Engineer: A leucine in a loop of our target, fructose-6-phosphate aldolase from the Bacteroidota/Chlorobiota group, sits where three nanobody side chains meet.

The target sequence is: MYIIKVKGKAKIPDYIQIRDENFVLVAYFRADRPLKNLEKFGLEGKEEEMERLIKALPFGKLQKLEL

The starting nanobody, our first reference, is: EVQLVESGGGVVQPGGSLRLSCAASGFTFDPPMMYWYRQAAGIERELIASIDSNGFTLYVDSVKGRFTISRDNSENTMYLQMNSLRAEDTGLYYCARLDGRPGDRGVVIGRGKLYWGQGTLVTVSS

Co-folded model of the target and the binder:
Amino acid sequence: MYIIKVKGKAKIPDYIQIRDENFVLVAYFRADRPLKNLEKFGLEGKEEEMERLIKALPFGKLQKLEL
Amino acid sequence: EVQLVESGGGVVQPGGSLRLSCAASGFTFDPPMMYWYRQAAGIERELIASIDSNGFTLYVDSVKGRFTISRDNSENTMYLQMNSLRAEDTGLYYCARLDGRPGDRGVVIGRGKLYWGQGTLVTVSS
């Protein structure tokens, strides 16, 4: 899976996109309100790691999601 | 029923330009994501560009700086401007759109369904 942080504009907040191996969007949520219950992604129990990752992500750069 | 029809493919020399169009029909939605993929013979389709409902664009490195994705939601049409074409850009170009609510800025969770066009052929040859 892949992750990217998208810079918001004006009244639009920053967002996170999670994409599958074919880059199809599979999660889309506010960067300041990370998803809970990450079991759908094989990441159960890694919510705090996900929050730290999201804070450190550069904007506009697609990266492999490895936690 | 959603249909996607690509057009604008053709034969062009290296260094040339083409503009691809993807016309959506069946409804006037602004989906969460639209894509351009390409497929060379004997290879799996690869993403080359995407555009989200907010206008955020993403390009793979092999096309960045040469290709520009855009969309006109009032005409349900997406475009791919291709400049400085190379032989390795030869292939079948597909548009795709993610099934979803127009302009969705809420939470999306789970694998989305894609609608695919039938493709338009781009041949770059000297």

Analyst: That is target Leu25, met by binder Met33, Tyr35 and Leu98, numbering sequentially along each chain. All structures and binding outcomes here are computed predictions, not measurements.

Engineer: With Tyr35Gly in the binder's CDR1, is binding tightened or loosened?

Analyst: Greatly loosened, the prediction says. Tyr35 hydrogen-bonds to the backbone of target Leu25. Glycine has no side chain to reach it, and the variant finds no reliable binding position.

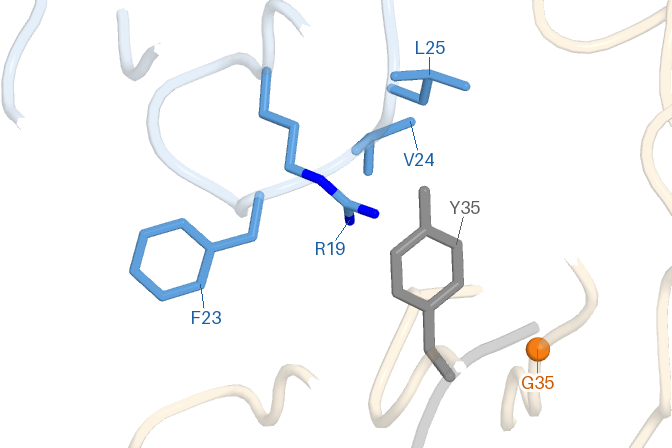
Tyr35Gly, with the old side chain gray, the new residue orange, and target Arg19, Phe23, Val24 and Leu25 blue. In every panel, a dashed line is a polar contact in that particular model; the text counts only contacts that most of the models share.

Engineer: Assess whether Ser50Arg, in CDR2, damages binding.

Analyst: It does; predicted binding suffers badly. Ser50 hydrogen-bonds to target Arg19, whereas the variant has no convincing placement. A second arginine plausibly brings both crowding and charge repulsion.

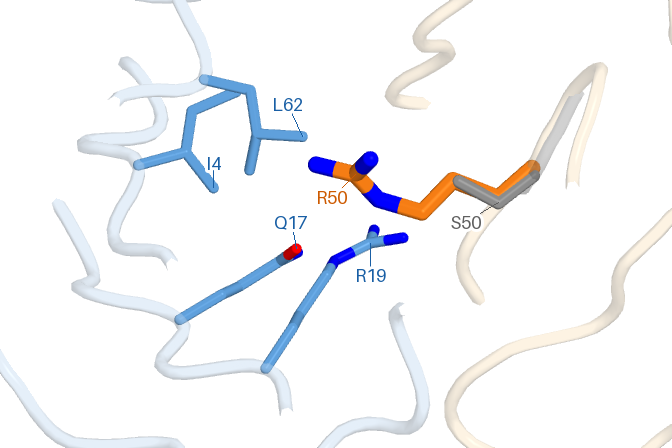
Ser50Arg, laid onto the reference pose, near target Gln17 and Arg19.

Engineer: Is the binder improved by Tyr35Ala with Ile109Leu in CDR3?

Analyst: It appears not; modelled binding worsens. Alanine cannot make the tyrosine's hydrogen bond, while Ile109 only grazes target Val26. The new arrangement is uncertain, and this trial cannot separate the edits.

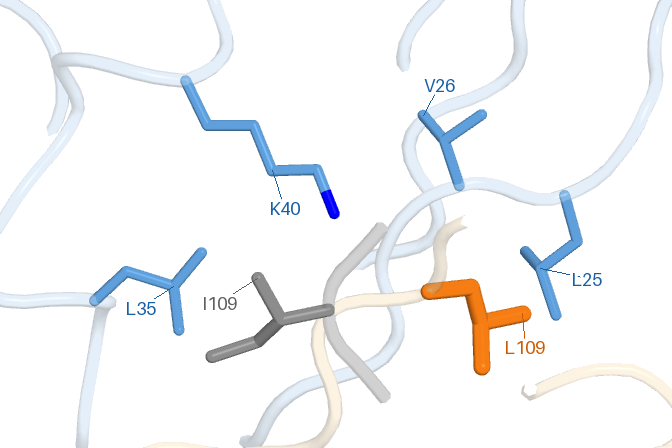
Ile109Leu near target Leu25, Val26 and Lys40.

Engineer: What is the expected affinity change for Tyr35Ser with Asp52Ser in CDR2?

Analyst: A large decrease. In the reference, these positions hydrogen-bond to target Leu25 and Gln17 respectively. Serines may be too short for either job, though no dependable complex emerges to show it.

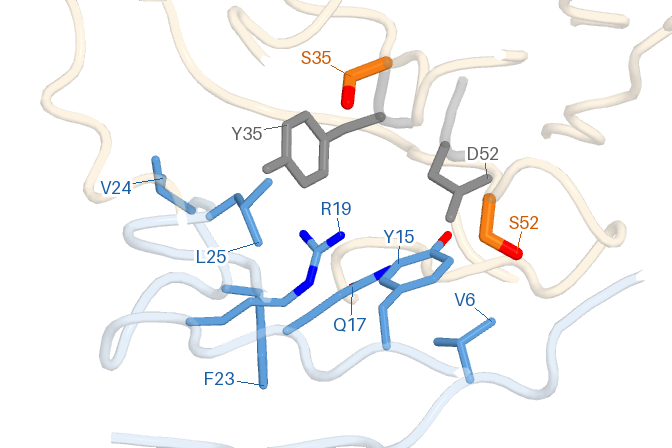
Tyr35Ser and Asp52Ser near target Gln17 and Leu25.

Engineer: Would Phe56Asn, in CDR2, compromise the binder's hold?

Analyst: Yes, the predicted hold weakens. Phe56 rests against target Ile4, Val6 and Gly60. The variant's placement is unresolved, but a small polar amide probably covers that greasy patch poorly.

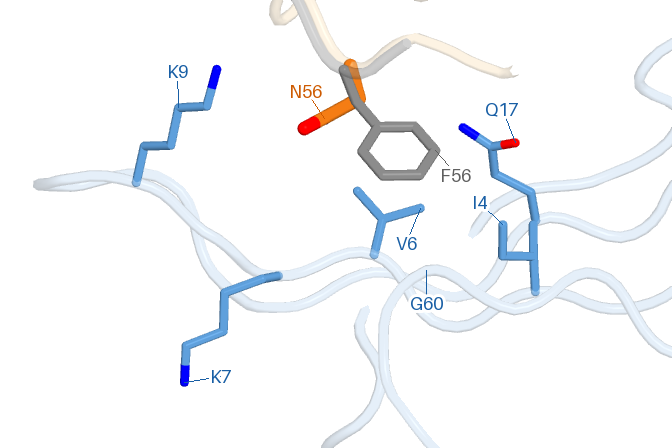
Phe56Asn near target Ile4, Val6 and Gly60.

Engineer: State whether Asp52Glu is favourable or unfavourable.

Analyst: Strongly unfavourable, as computed. Asp52 bonds to target Gln17, and with glutamate the binder has no clear position. The charge is unchanged, so the extra length is the likely problem.

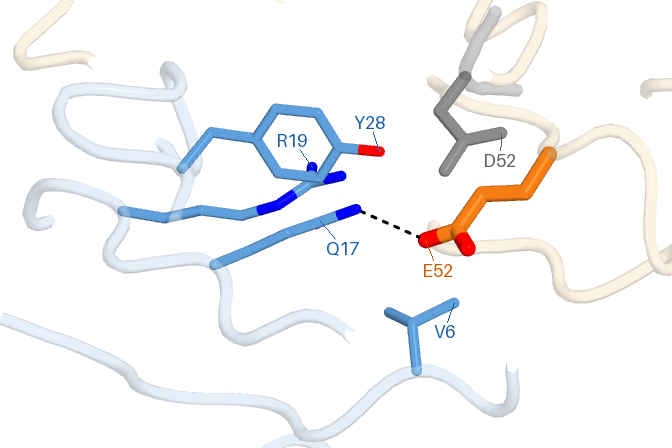
Asp52Glu near target Gln17 and Tyr28.

Engineer: Does Tyr35Ala alone tighten or loosen binding?

Analyst: It loosens predicted binding. The side chain that reaches target Leu25 is gone, and no trustworthy fit remains. This edit could therefore suffice to explain the earlier loss alongside Ile109Leu.

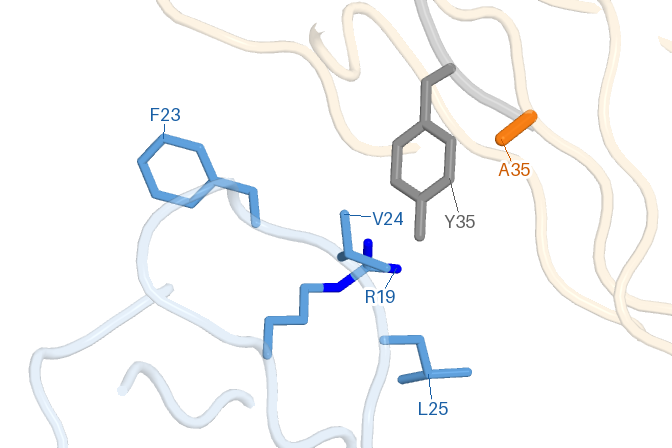
Tyr35Ala near target Val24 and Leu25.

Engineer: Assess whether Tyr35Val with Ser50Glu damages binding.

Analyst: It does; computed binding suffers heavily. The side chains bonding to target Leu25 and Arg19 are both replaced, leaving the docking uncertain. Glutamate could in principle pair with arginine, but its own effect is hidden here.

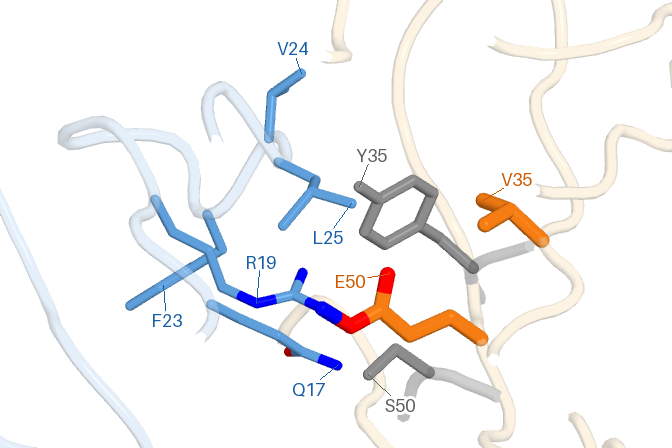
Tyr35Val and Ser50Glu near target Arg19 and Leu25.

Engineer: Is the binder improved by Leu98Val, in CDR3?

Analyst: It appears so, by a large predicted margin, and this becomes the reference. Valine lies against target Leu25, as leucine does. Elsewhere, binder Ser53 gains a hydrogen bond to target Tyr28, binder Leu58 meets target Ile4, and binder Arg105 approaches the like-charged target Lys36. The shorter side chain may let the whole face seat better.

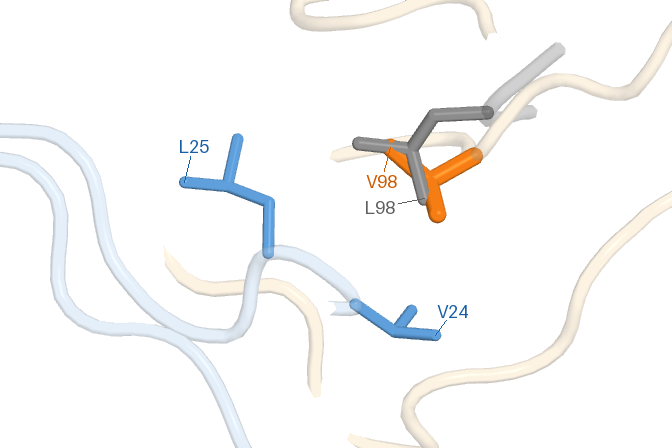
Leu98Val near target Val24 and Leu25.

Engineer: What affinity change is expected from Asp52Glu with Leu114Ile in CDR3?

Analyst: A steep decrease. Asp52 now engages target Tyr15, Gln17 and Tyr28, and Leu114 touches target Val24. The variant lacks a credible binding mode, echoing Asp52Glu alone, so Leu114Ile cannot be judged.

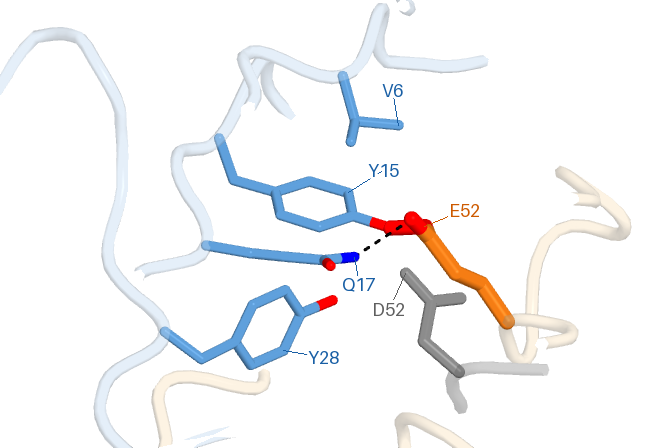
Asp52Glu near target Tyr15, Gln17 and Tyr28.

Engineer: Would Tyr35Phe with Ile109Phe compromise the hold?

Analyst: Yes, a weaker hold is expected. Phe35 touches target Leu25 but lacks the hydroxyl for the backbone bond. Ile109's packing on target Leu25 and Val26, and its backbone bond to the latter, give way to glancing contacts. The binder also shifts, and either edit may be responsible.

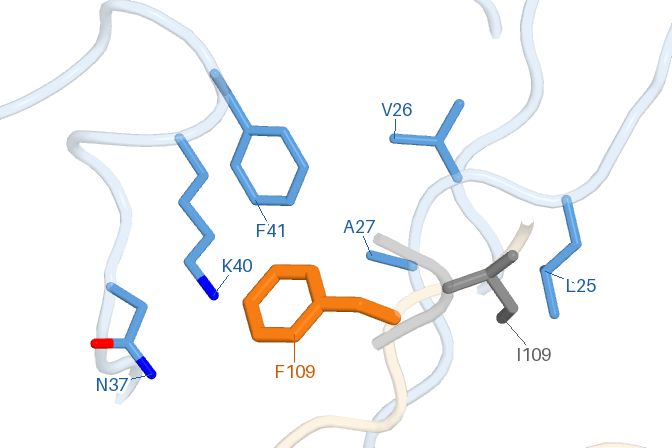
Ile109Phe near target Leu25, Val26 and Ala27.

Engineer: Is Pro32Tyr, in CDR1, favourable or unfavourable?

Analyst: Very unfavourable in the prediction. Pro32 sits against target Leu25, and the variant cannot be placed reliably. Tyrosine may be too bulky, or the loop may need proline's rigidity.

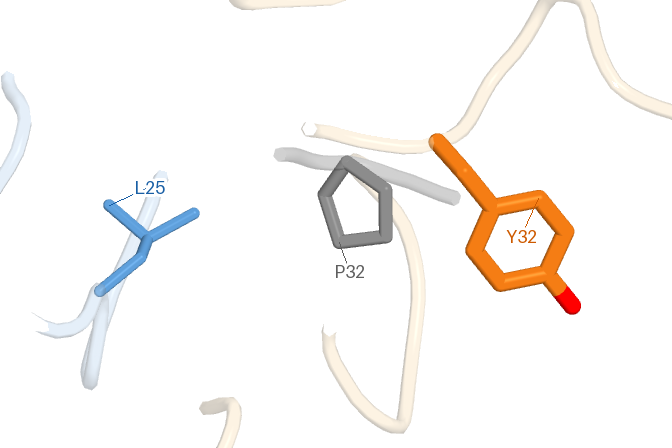
Pro32Tyr near target Leu25.

Engineer: With Met33Tyr in CDR1 and Phe56Tyr, is binding tightened or loosened?

Analyst: Sharply loosened, as modelled. Met33 fits among target Gln17, Arg19 and Leu25, while Phe56 covers target Ile4 and Val6. No settled complex results; a rigid ring replacing flexible methionine, or a hydroxyl on the hydrophobic patch, could be why.

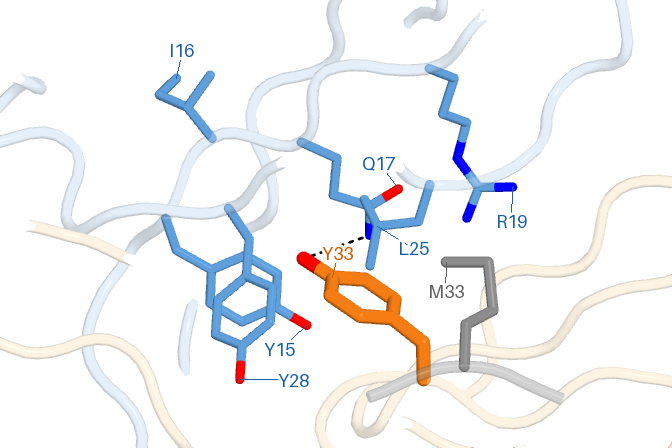
Met33Tyr near target Gln17, Arg19 and Leu25.

Engineer: Assess whether Leu58Tyr, in CDR2, damages binding.

Analyst: It does; predicted binding suffers. Leucine contacts target Ile4, whereas tyrosine leans on target Leu62. The larger ring seems to trade a snug fit for a less useful one.

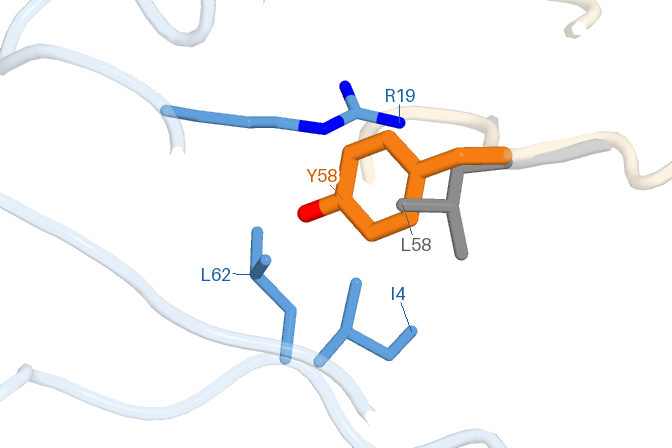
Leu58Tyr near target Ile4 and Leu62.

Engineer: Is the binder improved by Asn54Phe with Leu58Asp, both in CDR2?

Analyst: It appears not; modelled binding is far worse. Asn54 touches target Ile12 and Tyr15 and hydrogen-bonds to target Tyr28. Phenylalanine cannot make that bond, and aspartate would put charge beside target Ile4. Either could explain the lack of a clear fit.

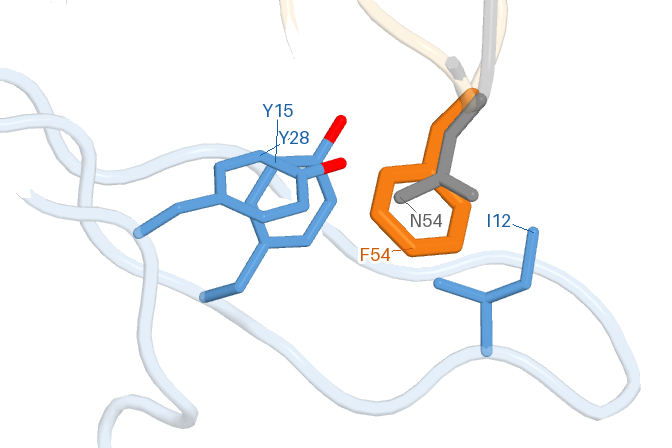
Asn54Phe, laid onto the reference pose, near target Ile12, Tyr15 and Tyr28.

Engineer: What is the expected affinity change for Val108Met, in CDR3?

Analyst: None to speak of, so valine stays. Contact moves from target Leu35 to target Lys40 and Phe41 on a helix, apparently an even exchange.

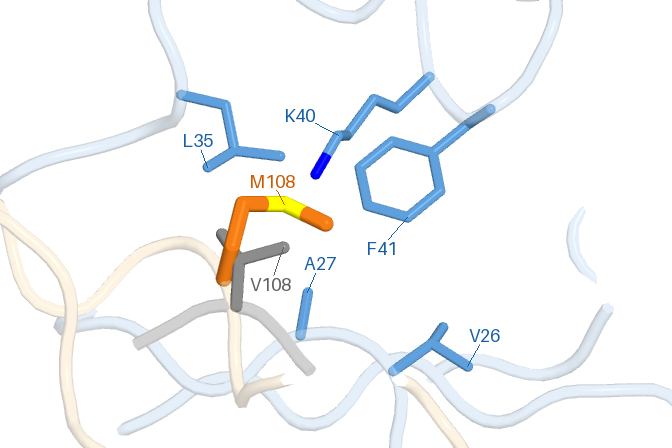
Val108Met near target Leu35, Lys40 and Phe41.

Engineer: Would Arg105Asp with Gly110Thr, both in CDR3, compromise the hold?

Analyst: Unlikely; the predicted hold tightens, making this the reference. Position 105 no longer puts positive charge beside target Lys36, and the aspartate just brushes target Arg33. Where glycine has no steady contact, Thr110 packs against target Leu25 and Val26 and hydrogen-bonds to both backbones.

The backbone bond to target Tyr28 passes from binder Val107 to Val108, and Val107 meets target Phe29. Binder Ser53 loses its bond, and binder Ile109 leaves target Leu25. Charge relief and backbone pairing may both help, but neither edit is isolated.

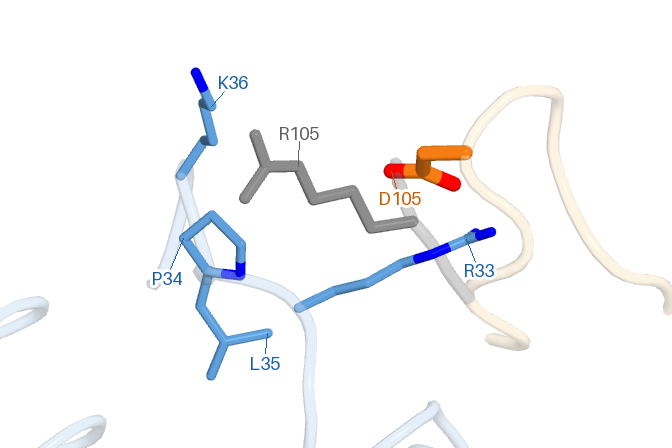
Arg105Asp near target Arg33 and Lys36.

Engineer: State whether Ile109Leu alone is favourable or unfavourable.

Analyst: Neither; it is predicted to be neutral and is not kept. Isoleucine skims target Val26, Ala27, Lys40 and Phe41, while leucine settles on Ala27. Contacts gained elsewhere with target Tyr15 may offset losses at target Gln17, Leu25 and Tyr28.

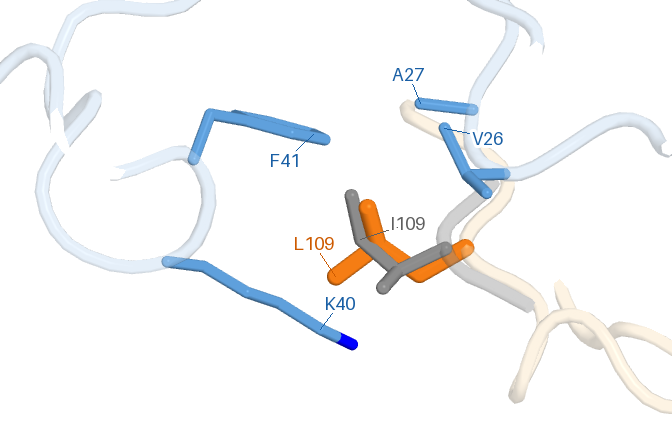
Ile109Leu near target Val26, Ala27, Lys40 and Phe41.

Engineer: With Tyr35Arg, is binding tightened or loosened?

Analyst: Much loosened, by the prediction. Tyr35 lies on target Val24 while bonding to target Leu25, and arginine yields no well-defined complex. A flexible, charged chain seems a poor substitute for a ring holding a hydroxyl in place.

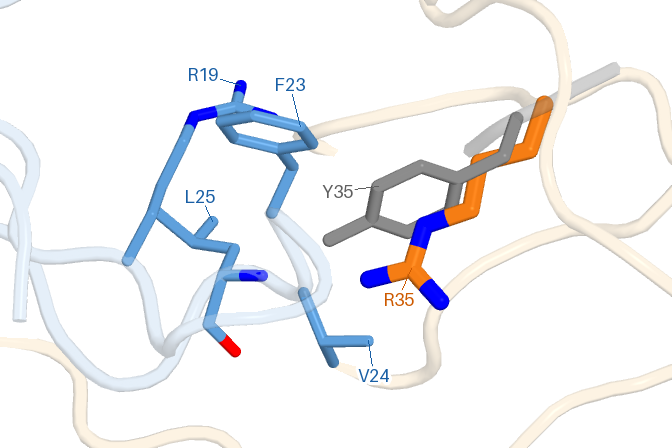
Tyr35Arg near target Arg19, Val24 and Leu25.

Engineer: Which design comes out best overall?

Analyst: The one carrying Leu98Val, Arg105Asp and Gly110Thr, with a confidently modelled interface and far better predicted binding than the start.

Its sequence is: EVQLVESGGGVVQPGGSLRLSCAASGFTFDPPMMYWYRQAAGIERELIASIDSNGFTLYVDSVKGRFTISRDNSENTMYLQMNSLRAEDTGLYYCARVDGRPGDDGVVITRGKLYWGQGTLVTVSS

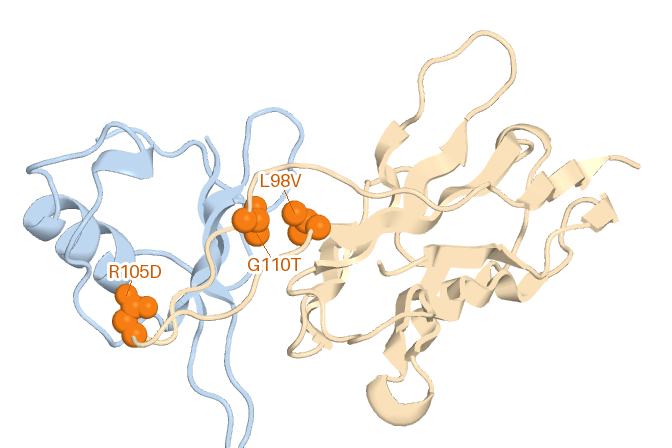
The whole complex, target pale blue and binder pale orange, with side chains that differ from the start as orange spheres.

Engineer: What does this target want from a binder?

Analyst: The predictions favour packing around target Val24 and Leu25, with hydrogen bonds to the backbone of target Leu25, Val26 and Tyr28. On the binder, that means tyrosine at 35, compact valine at 98 and proline at 32, supported by Met33 and Leu114. Threonine at 110 with aspartate at 105 is favoured as a pair, while 108 and 109 each tolerate a similar hydrophobic residue.

In CDR2, they favour short polar side chains at 50, 52 and 54, facing target Arg19, Gln17 and Tyr28, though 54 is never edited alone. Hydrophobic Phe56 and Leu58 cover the patch around target Ile4. They argue against replacing binder Tyr35, lengthening Asp52, putting arginine at 50 or asparagine at 56, and introducing tyrosine at 32 or 58.